A nanobody against a thioredoxin family protein from Betaproteobacteria

The starting design was a 117-residue nanobody (VHH) modelled against a thioredoxin family protein from Betaproteobacteria, possibly a single domain of it.

Target sequence: MTINKIAQGLHRLLLASLLVLGLAQAALAEPARAYTDAAFKAAMAEGKAVLVEVHADWCPACKKQAPLLDALSQEAPYTTIVRFRVDFDQPGTALKTLKVNSQASLLLFKGNKEIARSAFDLDPRSIRTMLAKAG

Starting nanobody: QVQLVESGGGLVQAGDSLRLSCAASGRTDTLSAMGWFRQAPGKERERVASINLLNGDIDYADSVKGRFTISRDNAKRTLYLQMNTLKPEDTAVYYCAAIVLRSRSYWGQGTQVTVSS

Predicted complex (target, then binder):
Amino acid sequence: MTINKIAQGLHRLLLASLLVLGLAQAALAEPARAYTDAAFKAAMAEGKAVLVEVHADWCPACKKQAPLLDALSQEAPYTTIVRFRVDFDQPGTALKTLKVNSQASLLLFKGNKEIARSAFDLDPRSIRTMLAKAG
Amino acid sequence: QVQLVESGGGLVQAGDSLRLSCAASGRTDTLSAMGWFRQAPGKERERVASINLLNGDIDYADSVKGRFTISRDNAKRTLYLQMNTLKPEDTAVYYCAAIVLRSRSYWGQGTQVTVSS
């Protein structure tokens, strides 16, 4: 009786501590924001890591890629990457500014420069390797 | 390379119907999506309807749901847009577009649709 009550109390304390630590460590990854030249340049000037995702809603590769990016962005070293989404169908000046000519492109920036890009990458391991370059 | 040629545009009255065609040629074996876009004067180009060729999903802009129907023929080299109950606000250049797997989008030259009141 006494040993079981102590073990149950320790188990509940450990579970409660893990939940608190998990909540404290669950930094909220911001969803991708609509790309504008101004917001992009501001994030770059602040020295942040920036991911630009070139997306079209009718593009099958883009629809497969988006949930992969969402899931990977929740992984701890990547939650602070600022994400922008360019609408490939209504891109404004973004495609010219970024020199991009296809949807499903990913561009990674840090330190006021582009450090990686890819097109048509649907492999979560490859995307994770790319994101790791910002860290 | 994929080449897309639209036809079937013209001048019609409000309430009329038109059927647009898009003939695809070249390396069409890896198409993953096709669609219709339009651009009215002074506006950005917008998607009207699209087909995901990998799974058959069809999507329409809210402004055309129930009035426009996208389809392909049995040979799957021609895309259609049946436009019913046309309104003056449907006036635009209509473009056929396609996505090739692991490649960029391809666009036709466009066909003018003008709907007078």
């Amino acid at each position: 009786m006494t040993i079981n009550k102590i073990a149950q109390g320790l188990h509940r304390l450990l579970l409660a501590s893990l939940l608190v630590l998990g909540l404290a460590q669950a930094a909220l990854a911001e969803p991708a924001r609509a790309y504008t030249d101004a917001a992009f340049k501001a994030a770059m000037a602040e020295g942040k890591a920036v991911l630009v995702e070139v997306h079209a809603d009718w593009c099958p590769a883009c629809k497969k890629q988006a949930p992969l990016l969402d899931a990977l962005s929740q992984e701890a070293p990547y939650t602070t990457i600022v994400r922008f989404r360019v609408d490939f169908d209504q891109p404004g000046t973004a495609l010219k500014t970024l020199k991009v000519n296809s949807q499903a492109s990913l561009l990674l920036f840090k330190g006021n420069k582009e450090i990686a890009r890819s097109a048509f990458d649907l492999d979560p391991r490859s995307i994770r390797t790319m994101l790791a370059k910002a860290g | 390379q994929v080449q897309l040629v639209e036809s079937g545009g013209g001048l019609v009255q409000a309430g009329d119907s038109l059927r647009l065609s898009c003939a695809a040629s070249g390396r069409t074996d890896t198409l993953s999506a096709m669609g219709w876009f339009r651009q009215a004067p002074g506006k950005e180009r917008e998607r009207v309807a699209s087909i995901n060729l990998l799974n058959g999903d069809i999507d329409y802009a809210d402004s055309v749901k129930g009035r426009f129907t996208i389809s392909r023929d049995n040979a799957k080299r021609t895309l259609y847009l049946q436009m019913n109950t046309l309104k003056p606000e449907d006036t635009a250049v209509y473009y056929c577009a396609a996505i090739v797997l692991r490649s960029r989008s391809y666009w036709g030259q466009g066909t003018q649709v003008t709907v007078s009141s």

Numbering runs sequentially along each chain, without an antibody scheme. All structures and effects on binding described here were predicted by computation, not measured in a laboratory.

The nanobody sat over target loop residue W58, surrounding it with A33 of CDR1, S50 of CDR2, A97 and I99 of CDR3, and framework residues F37 and R47. Binder A33, N52 and L54 lay against target P60, in the adjoining helix. Framework F37, E44 and R45 reached target D89 and Q90, while in CDR3, R102 met target F120 and S105 hydrogen-bonded to target Q103. Each step made replacements in the working design, the best so far, and was compared with it.

The first step, L54D in CDR2, left the ranking about the same. Leucine had rested on target P60, whereas aspartate only grazed it, suggesting that this hydrophobic contact contributed little. The replacement was not kept.

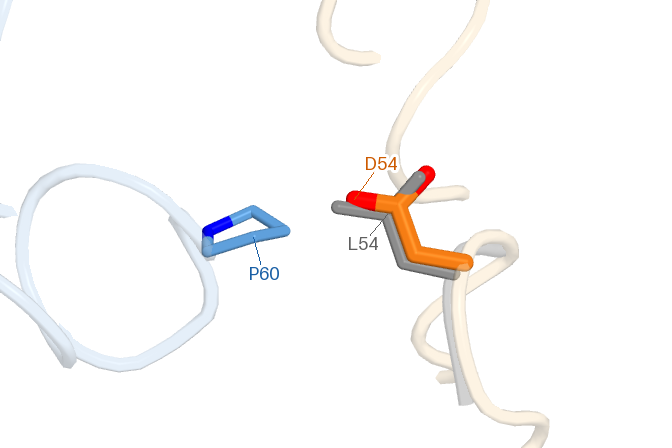
L54D beside target P60, with the old side chain gray, the new one orange and target residues blue, as in all close-ups. In every panel, a dashed line is a polar contact in that particular model; the text follows the consensus of the predictions, so the two can differ.

N52H, also in CDR2, ranked far worse. Asparagine had packed against target P60, but with histidine the complex could not be placed reliably. The larger ring may not fit beside the proline.

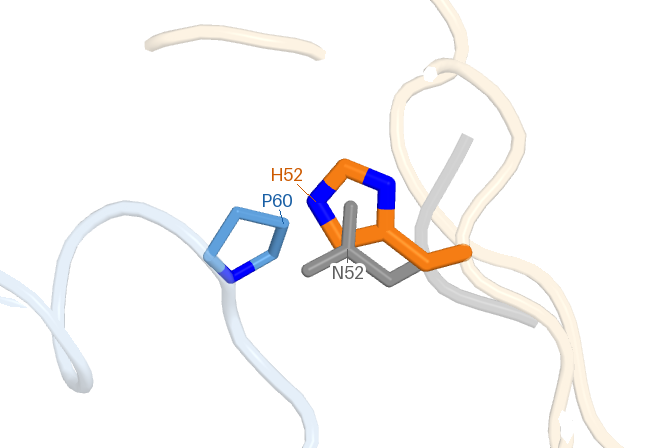
N52H next to target P60.

Replacing a CDR2 serine, S50Y, was predicted to destabilize the complex. Both side chains touched target W58, so the contacts offered no clear cause, though tyrosine may crowd a space suited to serine.

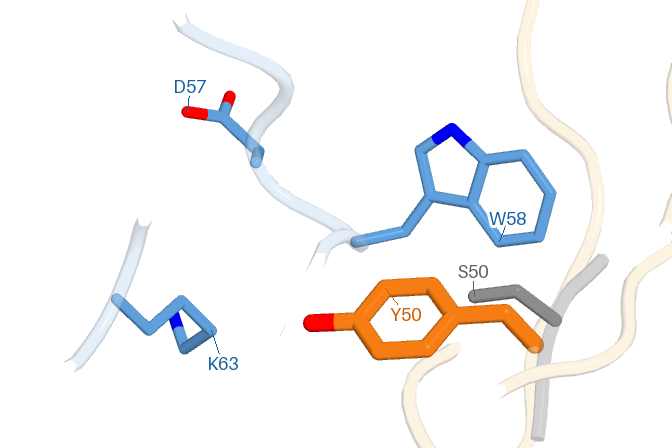
S50Y with target D57, W58 and K63.

N52D was expected to enhance affinity. Aspartate kept the asparagine's contact with target P60 and added a salt bridge to target K63, although binder E44 lost contact with target Q90. A negative charge with almost no change in shape probably suited this spot near the lysine. This became the working design.

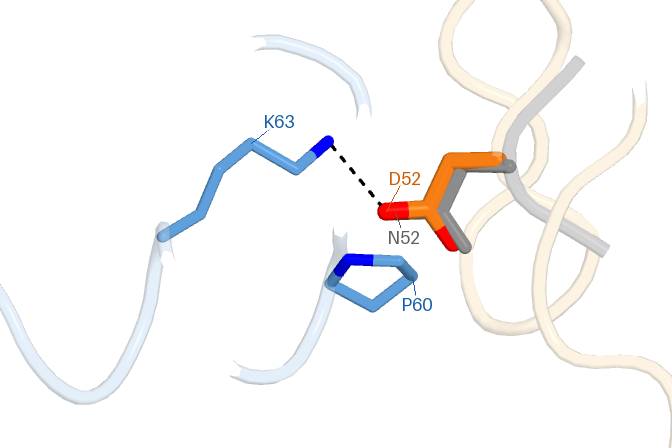
N52D with target P60 and K63.

Together, G35S in CDR1 and A97L in CDR3 ranked far worse. Glycine had skimmed target W58 and alanine had packed against it, but the variant had no dependable pose. Either enlargement could have taken room from the tryptophan.

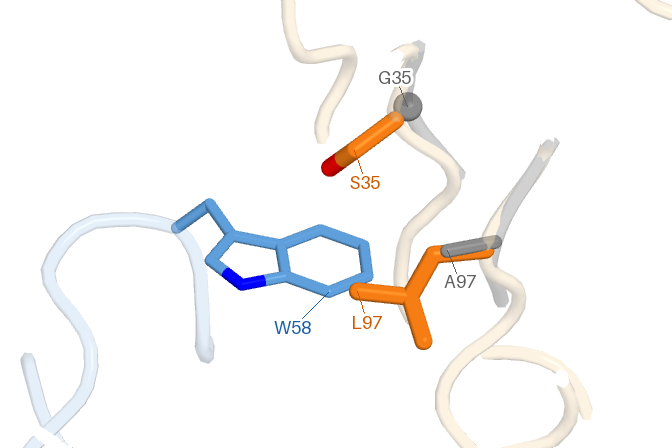
A97L and G35S near target W58, with the variant laid onto the earlier design's pose.

The pair S50R and S105R was predicted to destabilize the complex severely. The serines had contacted target W58 and Q103, respectively, and no convincing arrangement emerged with arginines. Long, charged side chains may be hard to accommodate there, though neither was tested alone.

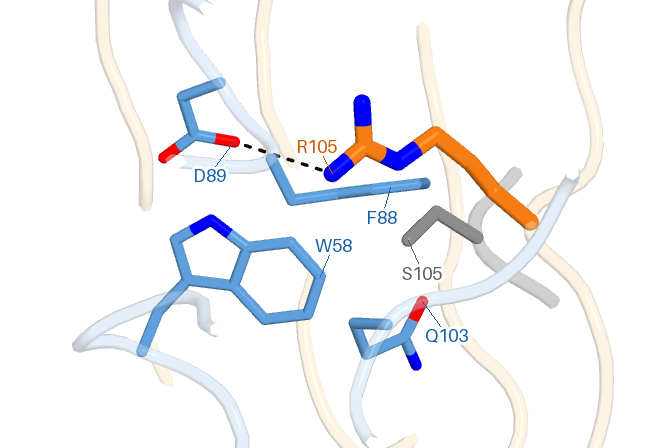
S105R with target W58, F88, D89 and Q103.

M34W with G35F, both in CDR1, ranked worse. Both original residues had lightly touched target W58. The nanobody now bound in a different modelled pose, with F35 against target K41, A42 and A45, and W34 making no consistent contact. The added bulk may have been incompatible with the original fit.

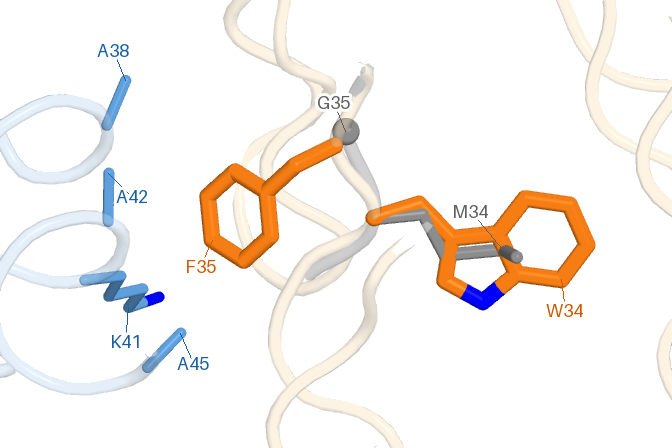
G35F and M34W with target A38, K41, A42 and A45, the old binder laid onto the new pose.

Combining S32L in CDR1 with R102V in CDR3 was expected to reduce affinity. Leucine lay against target P60 as serine had, and valine traded the arginine's by now faint contact with target F120 for an equally faint one with target S102. Binder S103 settled against target Q103, while binder L54 left P60. Neither replacement could be blamed individually.

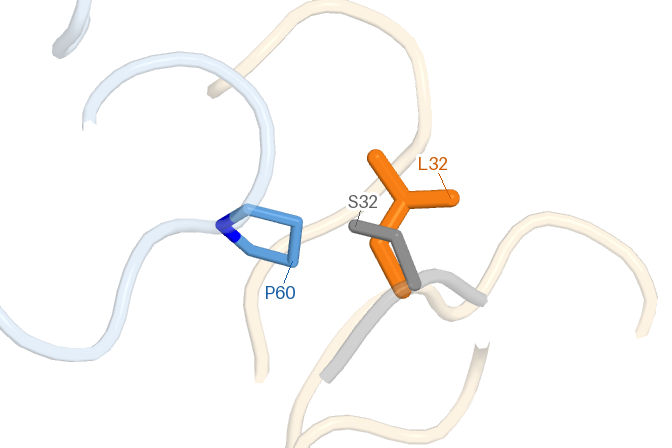
S32L beside target P60.

S32R on its own ranked worse. Arginine only brushed target P60, where serine had sat snugly, suggesting a poor fit for the long side chain. Binder S103 gained packing and a backbone hydrogen bond with target Q103, apparently without compensating.

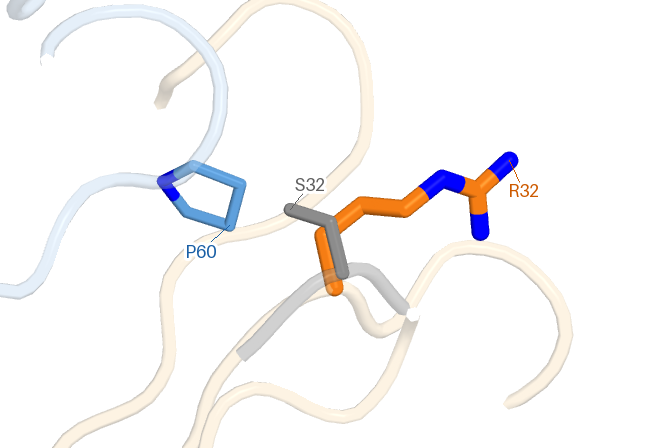
S32R beside target P60.

D52S with S105Y ranked far worse and yielded no trustworthy pose. The pair removed the carboxylate that had paired with target K63 and put a large ring where serine had hydrogen-bonded to target Q103. Either could have been responsible.

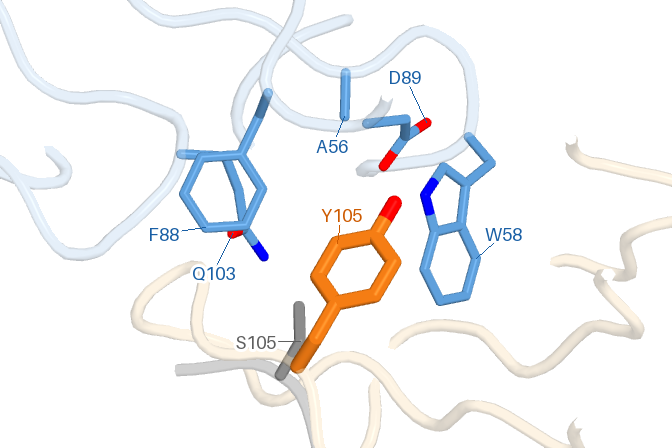
S105Y with target A56, W58, F88, D89 and Q103, the variant laid onto the earlier design's pose.

A large drop in predicted affinity followed L54E with the CDR3 replacement S103T. Leucine had packed on target P60 and serine had grazed target Q103 and F120, but the variant's placement was uncertain. Since aspartate was tolerated at 54, threonine's branching is a possible cause, though the longer glutamate cannot be excluded.

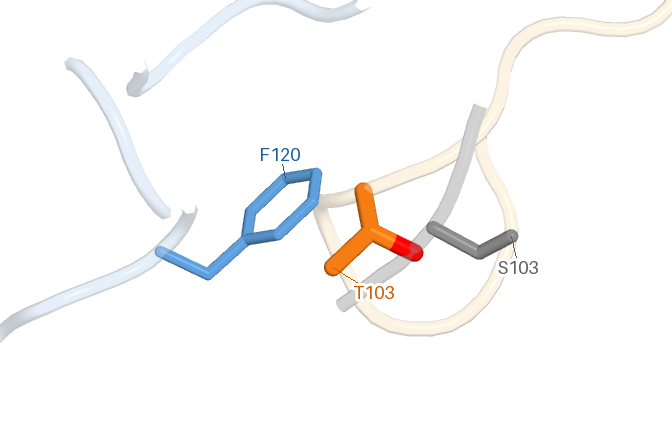
S103T near target F120, with the variant laid onto the earlier design's pose.

S105N in CDR3 was predicted to stabilize the complex. Asparagine hydrogen-bonded to target Q103 just as serine had, so the contacts did not explain the gain. Its slightly longer amide may meet the glutamine at a better angle. It joined D52 in the working design.

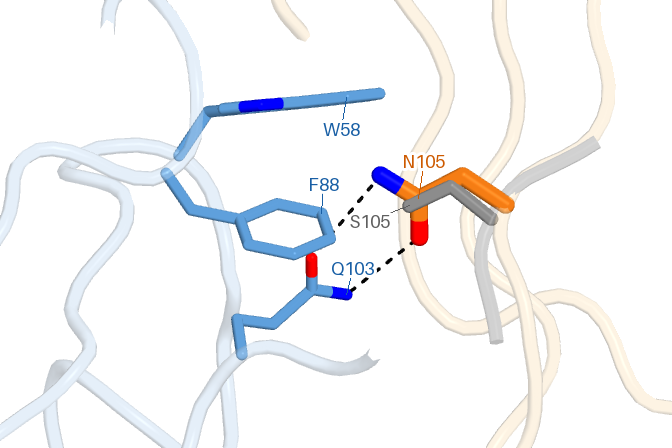
S105N with target W58, F88 and Q103.

S32F ranked worse. Phenylalanine retained the serine's contact with target P60, and packing appeared between binder D52 and target K63 and between binder L101 and target F120. Those additions did not account for the decline, but every larger residue tried at 32 came with a worse rank, suggesting limited room.

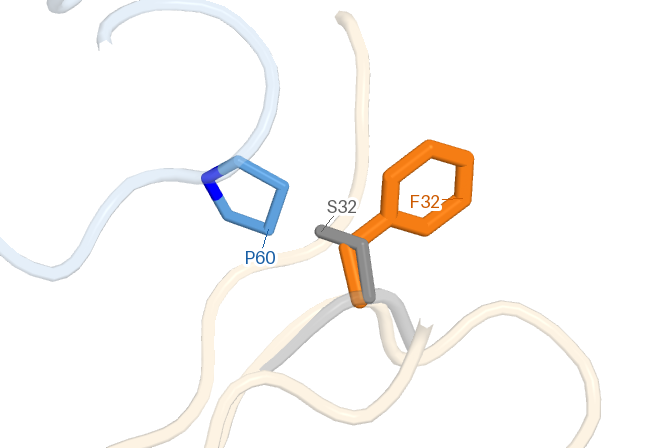
S32F beside target P60.

M34W alone made no appreciable difference to predicted affinity and was not kept. Like methionine, tryptophan made only marginal contact with target W58. This pointed to G35F as the likelier cause of the earlier change of pose, although the working design had changed since.

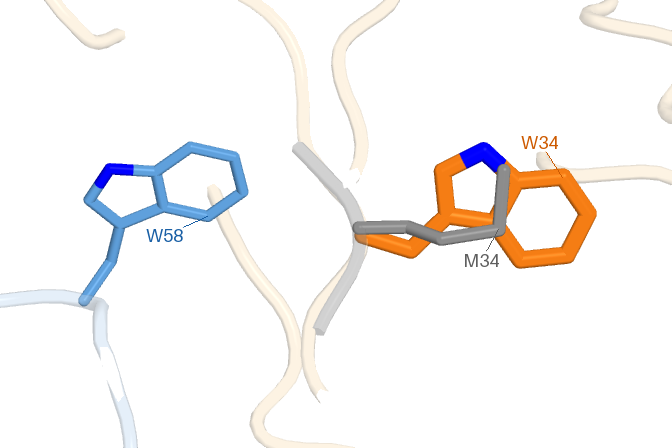
M34W near target W58.

N105L was expected to reduce affinity sharply. Leucine packed against target W58, F88 and Q103 but could not reproduce the asparagine's hydrogen bond to Q103. Despite the aromatic surroundings, this position appeared to need a compact polar group.

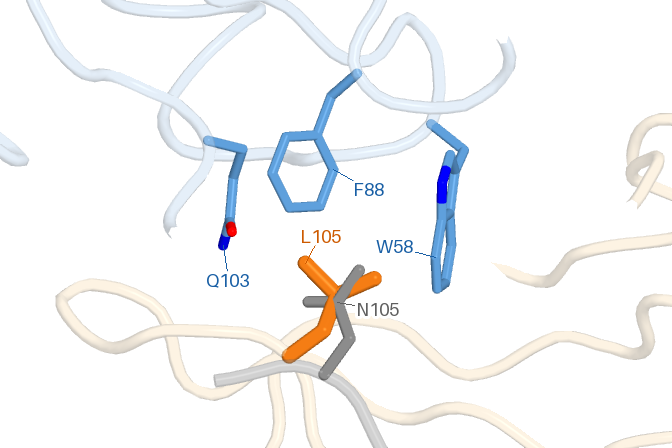
N105L with target W58, F88 and Q103.

I99L in CDR3 ranked worse. Both isomers lay against target W58 and C59, and binder L101 gained contact with target A61. No lost contact explained the result, but isoleucine's branching may fit this surface more closely.

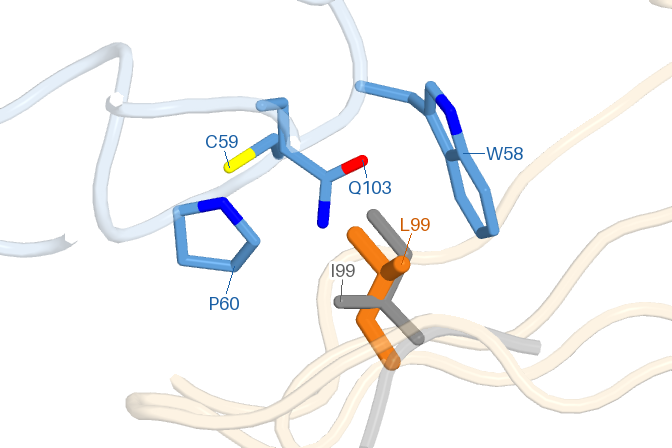
I99L with target W58, C59, P60 and Q103.

V100D and S103N, both in CDR3, were together predicted to stabilize the complex. Neither valine nor aspartate at 100 held a steady target contact. Where serine had only grazed target Q103 and F120, asparagine packed against both and hydrogen-bonded with Q103, involving backbone and side-chain atoms. Binder E44 regained target Q90 and hydrogen-bonded to the backbone of target G92, while binder D52 and L54 lost their packing on target P60. The contacts suggest N103 as the main contributor, but no variant separated the two replacements. Both entered the working design.

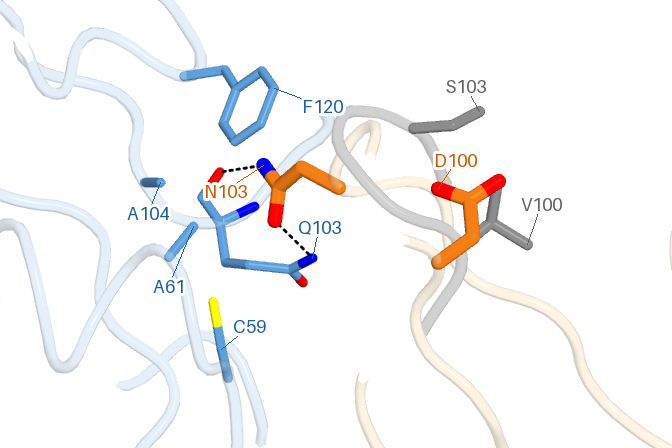
S103N and V100D with target C59, A61, Q103, A104 and F120.

With R102K in CDR3, the ranking was essentially unchanged. Lysine kept the positive charge and, like arginine, hardly reached target F120, consistent with a peripheral position. Arginine stayed.

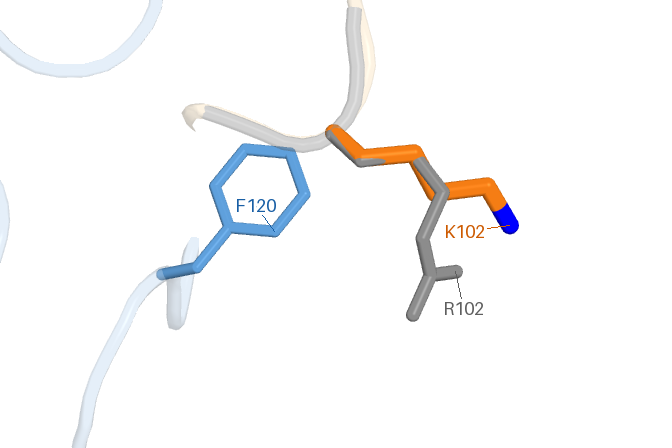
R102K near target F120.

The best design overall carried N52D, V100D, S103N and S105N. It ranked far better than the start, and its interface was predicted with confidence.

Final nanobody: QVQLVESGGGLVQAGDSLRLSCAASGRTDTLSAMGWFRQAPGKERERVASIDLLNGDIDYADSVKGRFTISRDNAKRTLYLQMNTLKPEDTAVYYCAAIDLRNRNYWGQGTQVTVSS

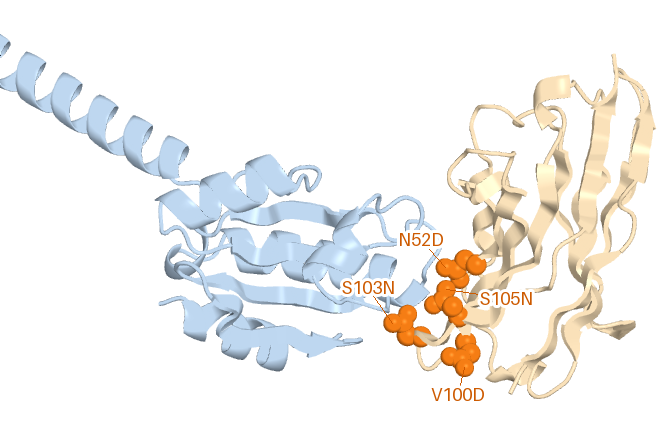
The whole final complex, with the target pale blue, the binder pale orange and side chains that differ from the start as orange spheres.

For this target, the predictions favor a close fit around its W58, supplied by binder A33, F37, R47, S50, A97 and I99. They favor keeping 50 small and isoleucine at 99, with serine at 32 beside target P60. Binder G35 and A97 are probably best left small too, although they were enlarged only in paired replacements.

Around that center, the predictions favor compact polar side chains: aspartate at 52 for target K63, and asparagine at 105 and probably 103 for target Q103. Framework E44 and R45 added backbone-mediated hydrogen bonds at target G92 and Q90. Binder positions 34, 54 and 102 each tolerated a replacement, and the role of D100 remained unresolved. The predictions argue against bulk at 32 and 50, histidine at 52, and trading the hydrogen bond at 105 for hydrophobic packing.